# Side chains at the interface of a SecB minibinder

The surface covered by the binder took in a strand, a helix and neighbouring loops of SecB, a protein-export chaperone, here from Betaproteobacteria. The binder was a small protein of 82 residues. Nothing was measured in a lab: structures and outcomes alike came from computational prediction.

Target sequence: MSENNDKPIFSIEKLYVKDLSLEVPGAPAVFKQQGTPQIEITMNNTAKPIEGDFYEVLVRATVTAKLEDTTIFLVEASQGGVFQIRNLSGEPLEMTLGIAAPNIIFPYLRETISEAVSKAGFPPVLLQPMNFEAVYRARKEEQSAPTEGGDATKH

Starting binder: GYRVEYDPDTGIADIFVKSNEDDTKELRKLALKIKKEVEKELKKEGYDVDDIRFYIYFLDSDGDYKIFRLDSDTDEVRLISQ

This is the structural model for those sequences.
């Protein structure tokens, strides 16, 4: 009984599409265009506390298909989740929010994007698996600007 | 600098690059340069680079990352397929 407050808790409380937009600005003429479109993908994953021990984690993707600088389609989606996280702090909490939660959300974002592109009249776009651990480490290195040699030589 | 994570079983190379460049054409040029450098390094290590799919992630200070897919035998960005 006294031990239940010491155990880490990580549970899914809600999963949802927070934002979804789809544009096909050149329809219907665009469907006759020839050539292989260039795909541009911009992503972001963020987390914020809500209240108590609940957090919202969002994974956002913007997928733009272009041919010779002309936009063929544009899809933006923000996939969200509310997670309860207890008895975690510091880096374990940061890793849960930056790695574990995004990994849970990402397959739903993949399907949201794929379905939207199909609704636009194009072959589906399937997002590849993401290495959120590598993204997390890259972000952490940026926040921790390199220090000189590790000693404090004062002049 | 950049970090390379290559899985020879899948033939996928994930490359992570810190950059605040917003110009997609400049990022595409950099992606091609990095792809060629990584191909050279993988060949030196004895890997077959003919069928590698490259995913290059440009991470900016705002936490956004732009993703480019390149194949080892072409300079074209392609749709991500099933």
């Amino acid at each position: 009984m006294s031990e239940n407050n010491d155990k880490p808790i990580f549970s899914i409380e809600k999963l949802y599409v927070k934002d979804l937009s789809l544009e096909v600005p050149g329809a219907p003429a665009v469907f006759k265009q020839q050539g292989t479109p260039q795909i541009e993908i911009t992503m972001n994953n963020t987390a914020k506390p809500i209240e108590g021990d609940f957090y919202e984690v969002l994974v956002r993707a913007t997928v733009t298909a272009k041919l010779e600088d002309t936009t063929i389609f544009l899809v933006e989606a923000s996939q969200g989740g509310v997670f309860q996280i207890r008895n975690l702090s510091g880096e374990p909490l940061e890793m849960t929010l930056g790695i574990a939660a995004p990994n849970i959300i990402f397959p739903y974002l993949r399907e949201t994007i794929s379905e939207a592109v199909s609704k636009a009249g194009f072959p589906p776009v399937l997002l590849q698996p993401m290495n959120f651990e590598a993204v997390y480490r890259a972000r952490k290195e940026e926040q921790s600007a390199p220090t000189e040699g590790g000693d404090a030589t004062k002049h | 600098g950049y970090r390379v994570e290559y899985d020879p079983d899948t033939g996928i190379a994930d490359i992570f690059v810190k950059s605040n460049e917003d110009d997609t054409k400049e990022l595409r040029k950099l992606a091609l340069k990095i792809k060629k450098e990584v191909e050279k390094e993988l060949k030196k290590e004895g890997y077959d680079v003919d069928d590698i799919r490259f995913y290059i992630y440009f991470l900016d200070s705002d936490g956004d990352y732009k993703i480019f897919r390149l194949d080892s035998d072409t300079d074209e960005v392609r749709l991500i397929s099933q």

Each variant was made from, and compared with, the reference, meaning the best design so far. All replacements were in the binder.

## 1. L59F+S61T+E76L

L59, on the third strand, grazed target A138 and R139, while loop residues S61 and E76 had no lasting contact. The variant scored below the reference. It could not be placed confidently on SecB, so contacts offered no explanation.

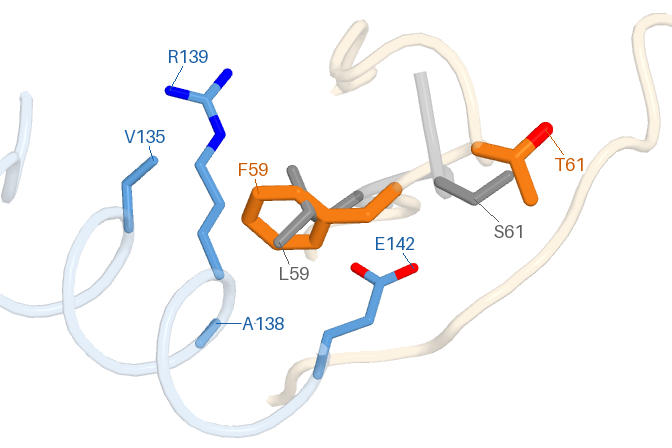
L59F and S61T near target A138 and R139, with old side chains gray, new ones orange and target residues blue. Throughout, dashed lines are the polar contacts of just the one model drawn; the discussion ignores those that don't recur across predictions.

## 2. D64N

D64, on the fourth strand, rested against target T42, hydrogen-bonded to target N44 and formed a salt bridge with target R60. The amide version scored about level and was not kept. N64 retained the hydrogen bond, and the binder's G63 backbone added another to the same residue, suggesting that the charge was dispensable.

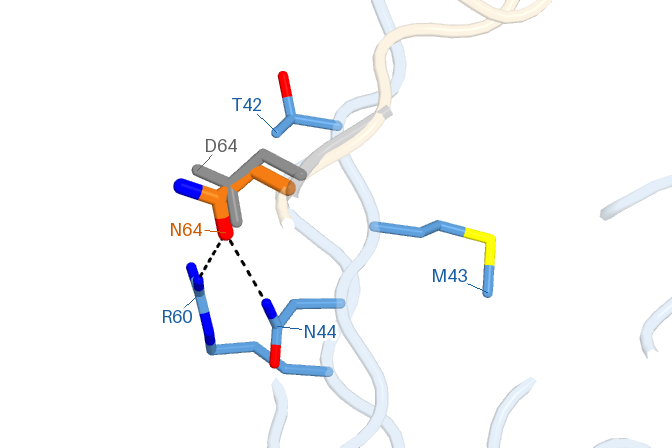
D64N beside target T42, N44 and R60.

## 3. Y57K+D64A+I80V

Y57 brushed target M130, D64 engaged target T42, N44 and R60, and I80 nestled against target I41, L127 and Q128. This variant was expected to be a far weaker binder. No reliable pose emerged; lost hydrophobic bulk or hydrogen bonding may have contributed.

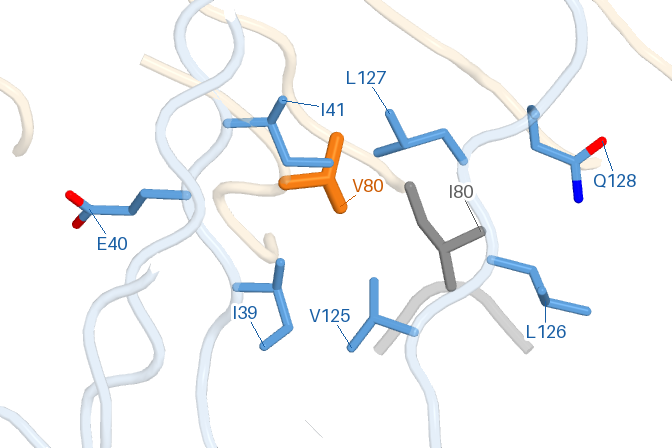
I80V, laid onto the earlier pose, near target I41, L127 and Q128.

## 4. L59M

Here L59, with its glancing contact to target A138 and R139, was replaced alone. Methionine scored above leucine, and the variant became the reference. M59 lay against target R139, probably because its longer, flexible chain reached the helix more easily.

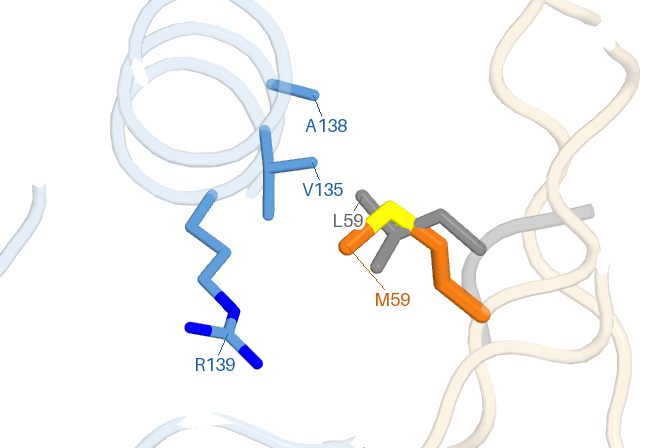
L59M beside target V135, A138 and R139.

## 5. R3K+M59I+D64N

R3, on the first strand, formed a salt bridge with target E141, close to the like charge of target R137. M59 touched target R139, and D64 paired with target R60. The combination scored below the reference. Both salt bridges disappeared, I59 only skimmed target A138, and binder I67 left target M43. Since D64N alone had been neutral, the other two replacements were the likelier causes.

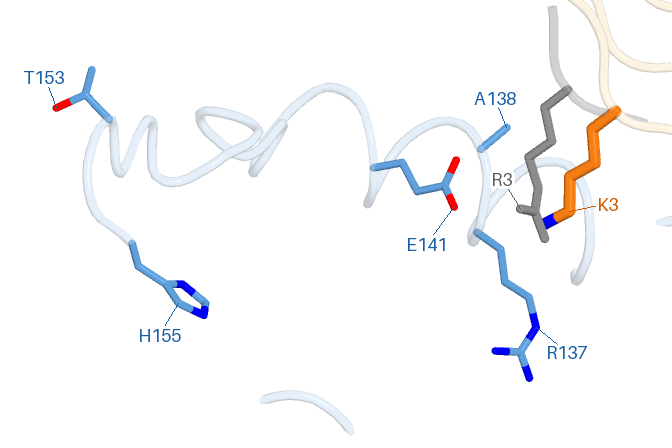
R3K near target R137 and E141.

## 6. E5S+D7N

On the first strand, E5 touched target A134 and H155 and formed a salt bridge with target R137; D7 had no regular partner. A weaker binder was expected from this pair. Neither new residue held a contact and the pose shifted, plausibly because the salt bridge had gone.

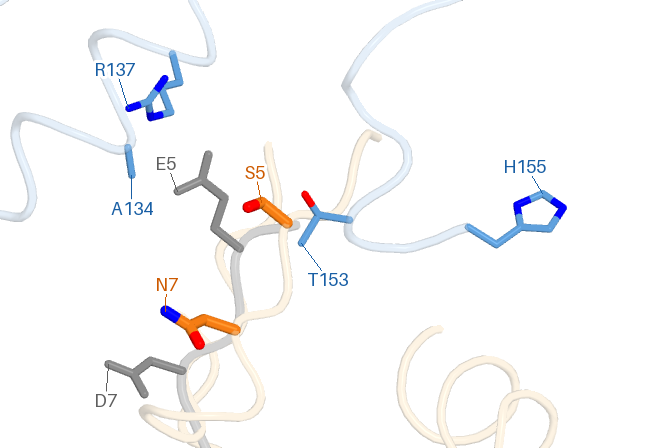
E5S and D7N near target A134, R137 and H155.

## 7. G1S+E45V+K66R

G1 grazed target E148, helical E45 made no stable contact, and K66 leaned on target T42. Together the replacements scored below the reference. S1 and V45 found no partner, and R66 only brushed target I41 and T42. That looser fit may have outweighed a new salt bridge between binder K18 and target E142.

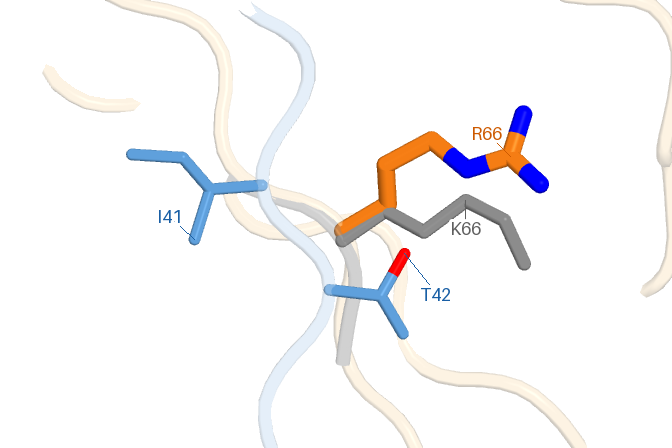
K66R beside target I41 and T42.

## 8. L30E

L30 sat on the binder's helix with no persistent target contact. The variant scored much the same as the reference and was set aside. E30 also stayed clear of SecB, which probably explained the indifference.

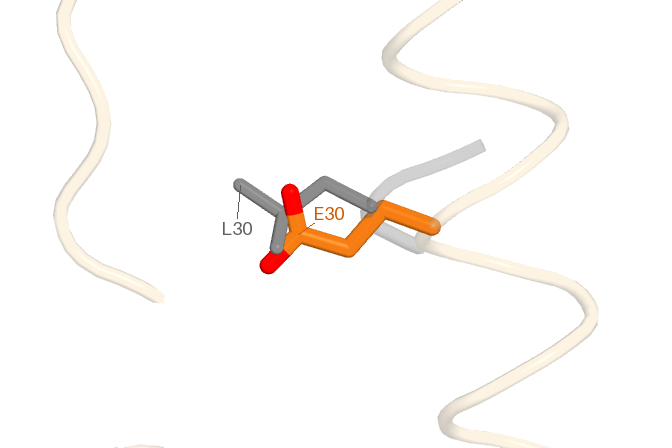
L30E, with no target residue close enough to draw.

## 9. L79P

L79, in the binder's C-terminal loop, lay against target I39 and V125. With proline, the design was expected to be a stronger binder, and it became the reference. P79 still touched target I39, while binder I80 and Q82 gained backbone hydrogen bonds to target Q128 and L126. Binder R28 also bonded to the backbone of target I39, although binder F16 and I67 lost contacts. Proline restricts the backbone and may have set the tail up for pairing.

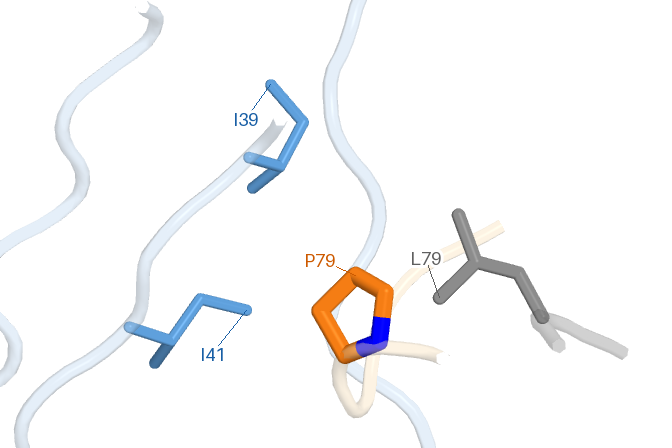
L79P near target I39 and I41, with the old binder laid onto the new pose.

## 10. R3Y+Y65L+S81V

R3 now only skimmed the region around target E141, as S81 did around target V125. Y65 paired its backbone with target M43, touched target N44, M130 and V135, and hydrogen-bonded to target N45. The trio scored above the reference and was carried forward.

Y3 settled against target A138, E141 and A152, and V81 against target V125. L65 kept the backbone pairing and the contact with target V135. Binder V4 and D14 gained hydrogen bonds to target T153 and N131. Better packing at positions 3 and 81 may have helped, but no replacement could be credited alone.

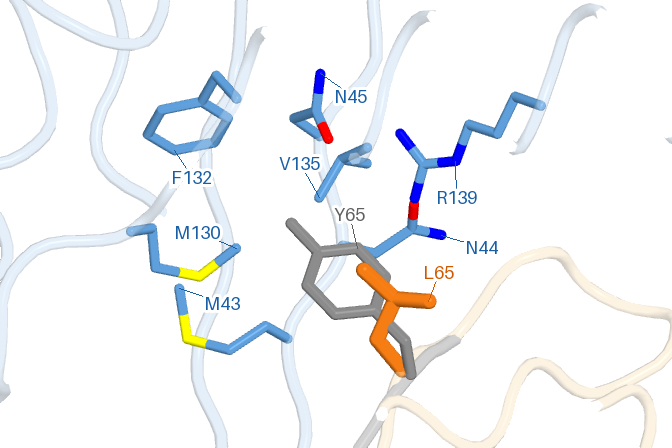
Y65L among target M43, N45, M130 and V135.

## 11. E5K

E5 lay against target A134, R137 and A152, keeping its salt bridge to the arginine. With the charge reversed, the variant scored below the reference. K5 held no contact, and binder I67 again left target M43. As with serine earlier, the likely cost was leaving target R137 without this acidic partner.

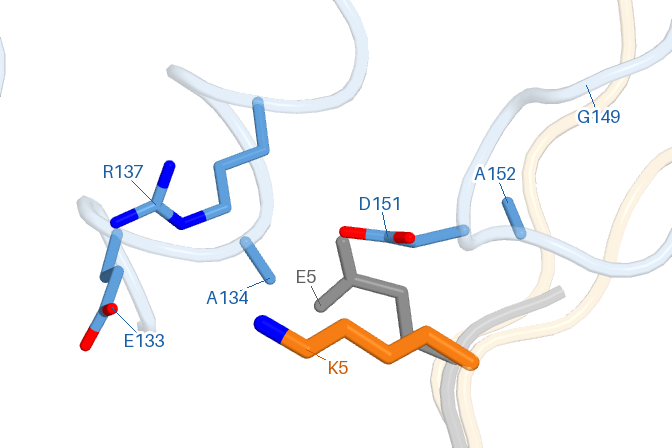
E5K near target A134, R137 and A152.

## 12. D64N

D64 still met target T42, N44 and R60 when this replacement recurred. Predicted binding was essentially unchanged, and aspartate stayed. N64 kept the packing and the hydrogen bond, so the missing salt bridge again seemed to matter little.

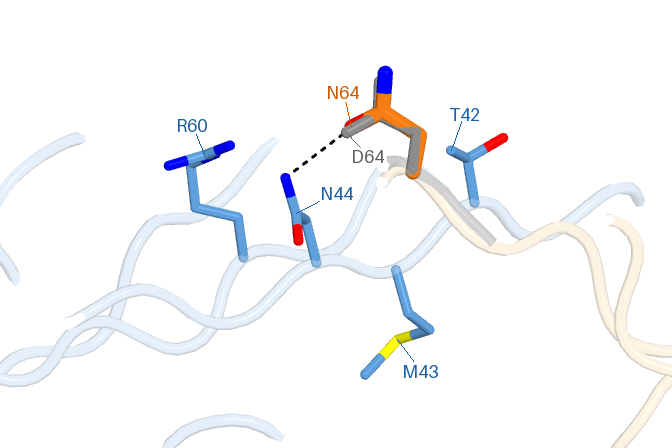
D64N alongside target T42, M43, N44 and R60.

## 13. E41W+I80P

Binder E41, on the helix, touched target H155, and I80 shared a backbone hydrogen bond with target Q128. Scoring above the reference, this variant took its place. W41 and P80 preserved those contacts, and P80 added packing against target I41. Binder I67 regained a backbone bond to that isoleucine, while binder Y57 moved from target V135 to M130. A stiffer tail, a broad ring against the histidine, or both could have been responsible.

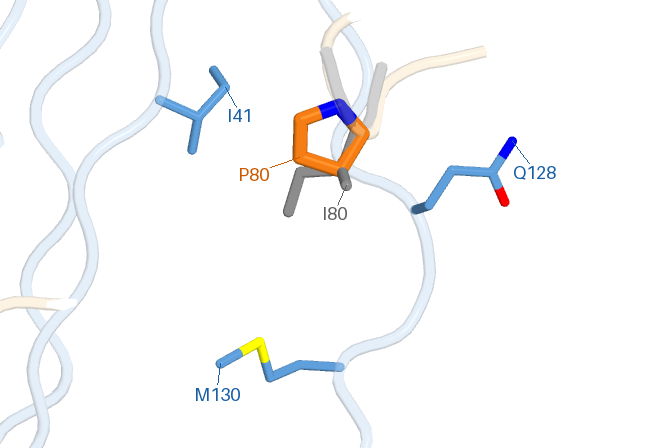
I80P beside target I41, Q128 and M130.

## 14. Y3D+P79R+Q82V

Y3 covered target A138 and E141, P79 touched target I39, and Q82 lay against target L126, bonded backbone to backbone. The variant scored far below the reference. D3 put a negative charge beside target E141. R79 kept its packing and V82 its backbone bond, but binder P80 lost its bond to target Q128. Repulsion and a loosened tail were both plausible causes.

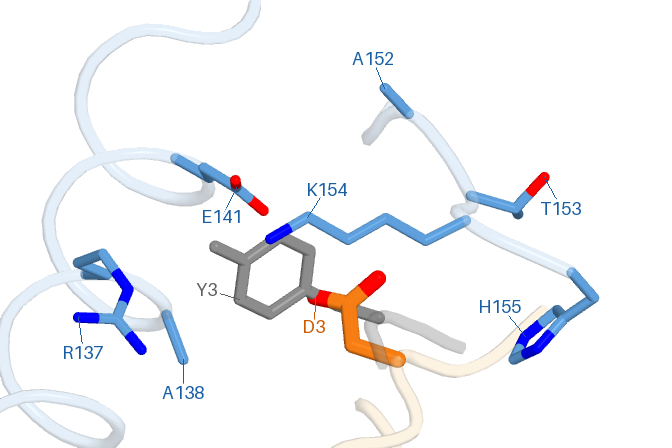
Y3D near target R137, A138 and E141.

## 15. P79H

P79, resting on target I39, was next replaced alone. Histidine was expected to make a weaker binder. Yet H79 touched target I39 and E40 and hydrogen-bonded to the former's backbone, so contacts did not explain the decline. Proline's rigidity, absent from leucine and arginine too, perhaps mattered more.

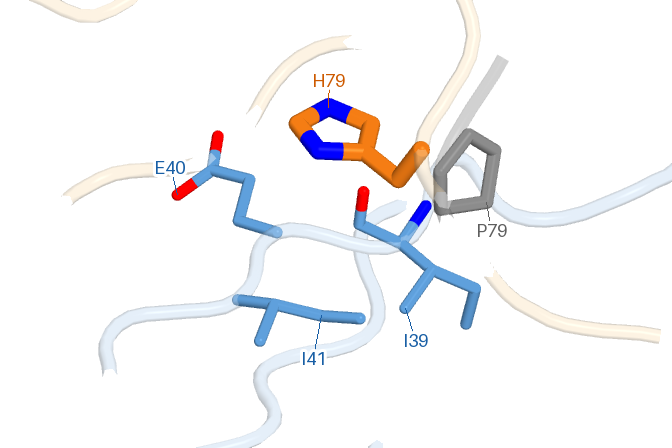
P79H beside target I39, E40 and I41.

## 16. Y3Q

Y3 spanned target A138 and E141 on the helix. Glutamine scored below tyrosine. Q3 reached only target E141, and binder Y57 lost target M130. The broad aromatic ring probably covered this patch better than a slender polar chain could.

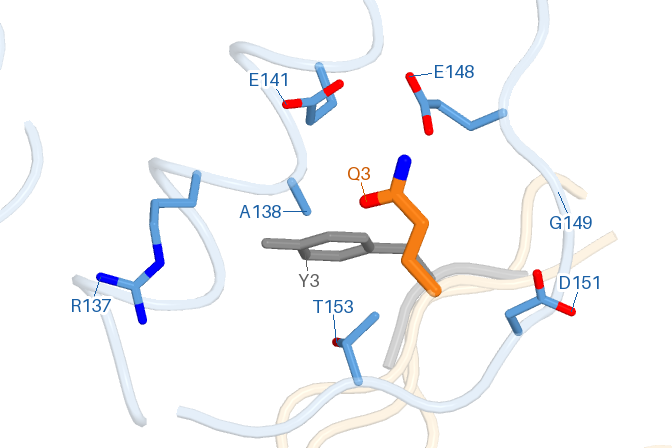
Y3Q near target R137, A138 and E141.

## 17. Y2K

Y2, near the binder's N-terminus, lay against target H155 and shared a backbone hydrogen bond with it. The variant scored on a par with the reference and was not adopted. K2 merely grazed target G150, D151 and A152, suggesting that this hold on SecB's probably flexible end counted for little.

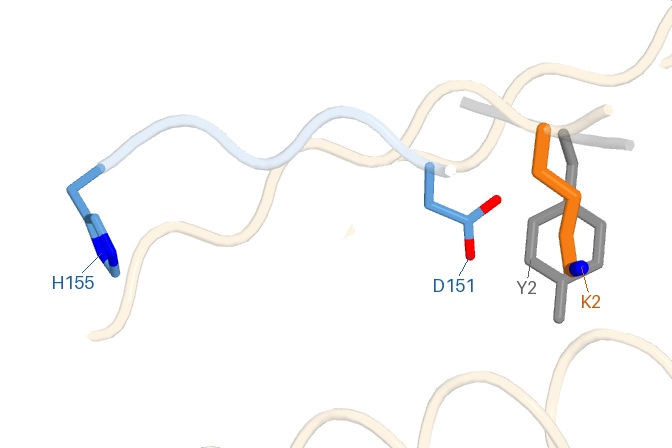
Y2K near target D151 and H155.

## The final design and what SecB favored

Variant 13 was the best overall and was expected to be a far stronger binder than the starting design. It carried R3Y+E41W+L59M+Y65L+L79P+I80P+S81V.

Final binder: GYYVEYDPDTGIADIFVKSNEDDTKELRKLALKIKKEVEKWLKKEGYDVDDIRFYIYFMDSDGDLKIFRLDSDTDEVRPPVQ

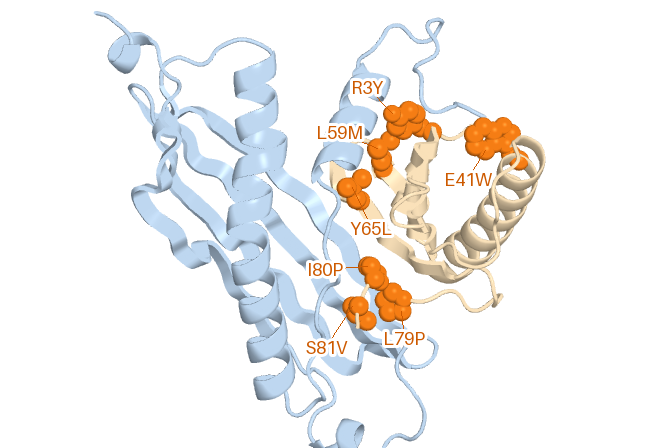
The final complex, with the target pale blue, the binder pale orange and side chains that differ from the start as orange spheres.

Along the target helix, the predictions favored an aromatic ring at binder position 3 and an acid at position 5, facing target R137. Binder F16 supplied hydrophobic packing, and methionine was preferred to leucine at position 59.

Along the target strand, the hydrophobic binder residues L65 and I67 paired their backbones with target M43 and I41. Position 64 accepted either aspartate or asparagine, both able to hydrogen-bond to target N44. In the binder's tail, the best-scoring arrangement was proline at 79 and 80 and valine at 81, against target I39, I41 and V125, with backbone bonds from positions 80 and 82 to target Q128 and L126. Of these tail residues, only P79 was tested in isolation.

The predictions argued against a positive charge at position 5, an acid or a slim polar chain at position 3, and giving up the proline at 79, even for a side chain that made more contacts.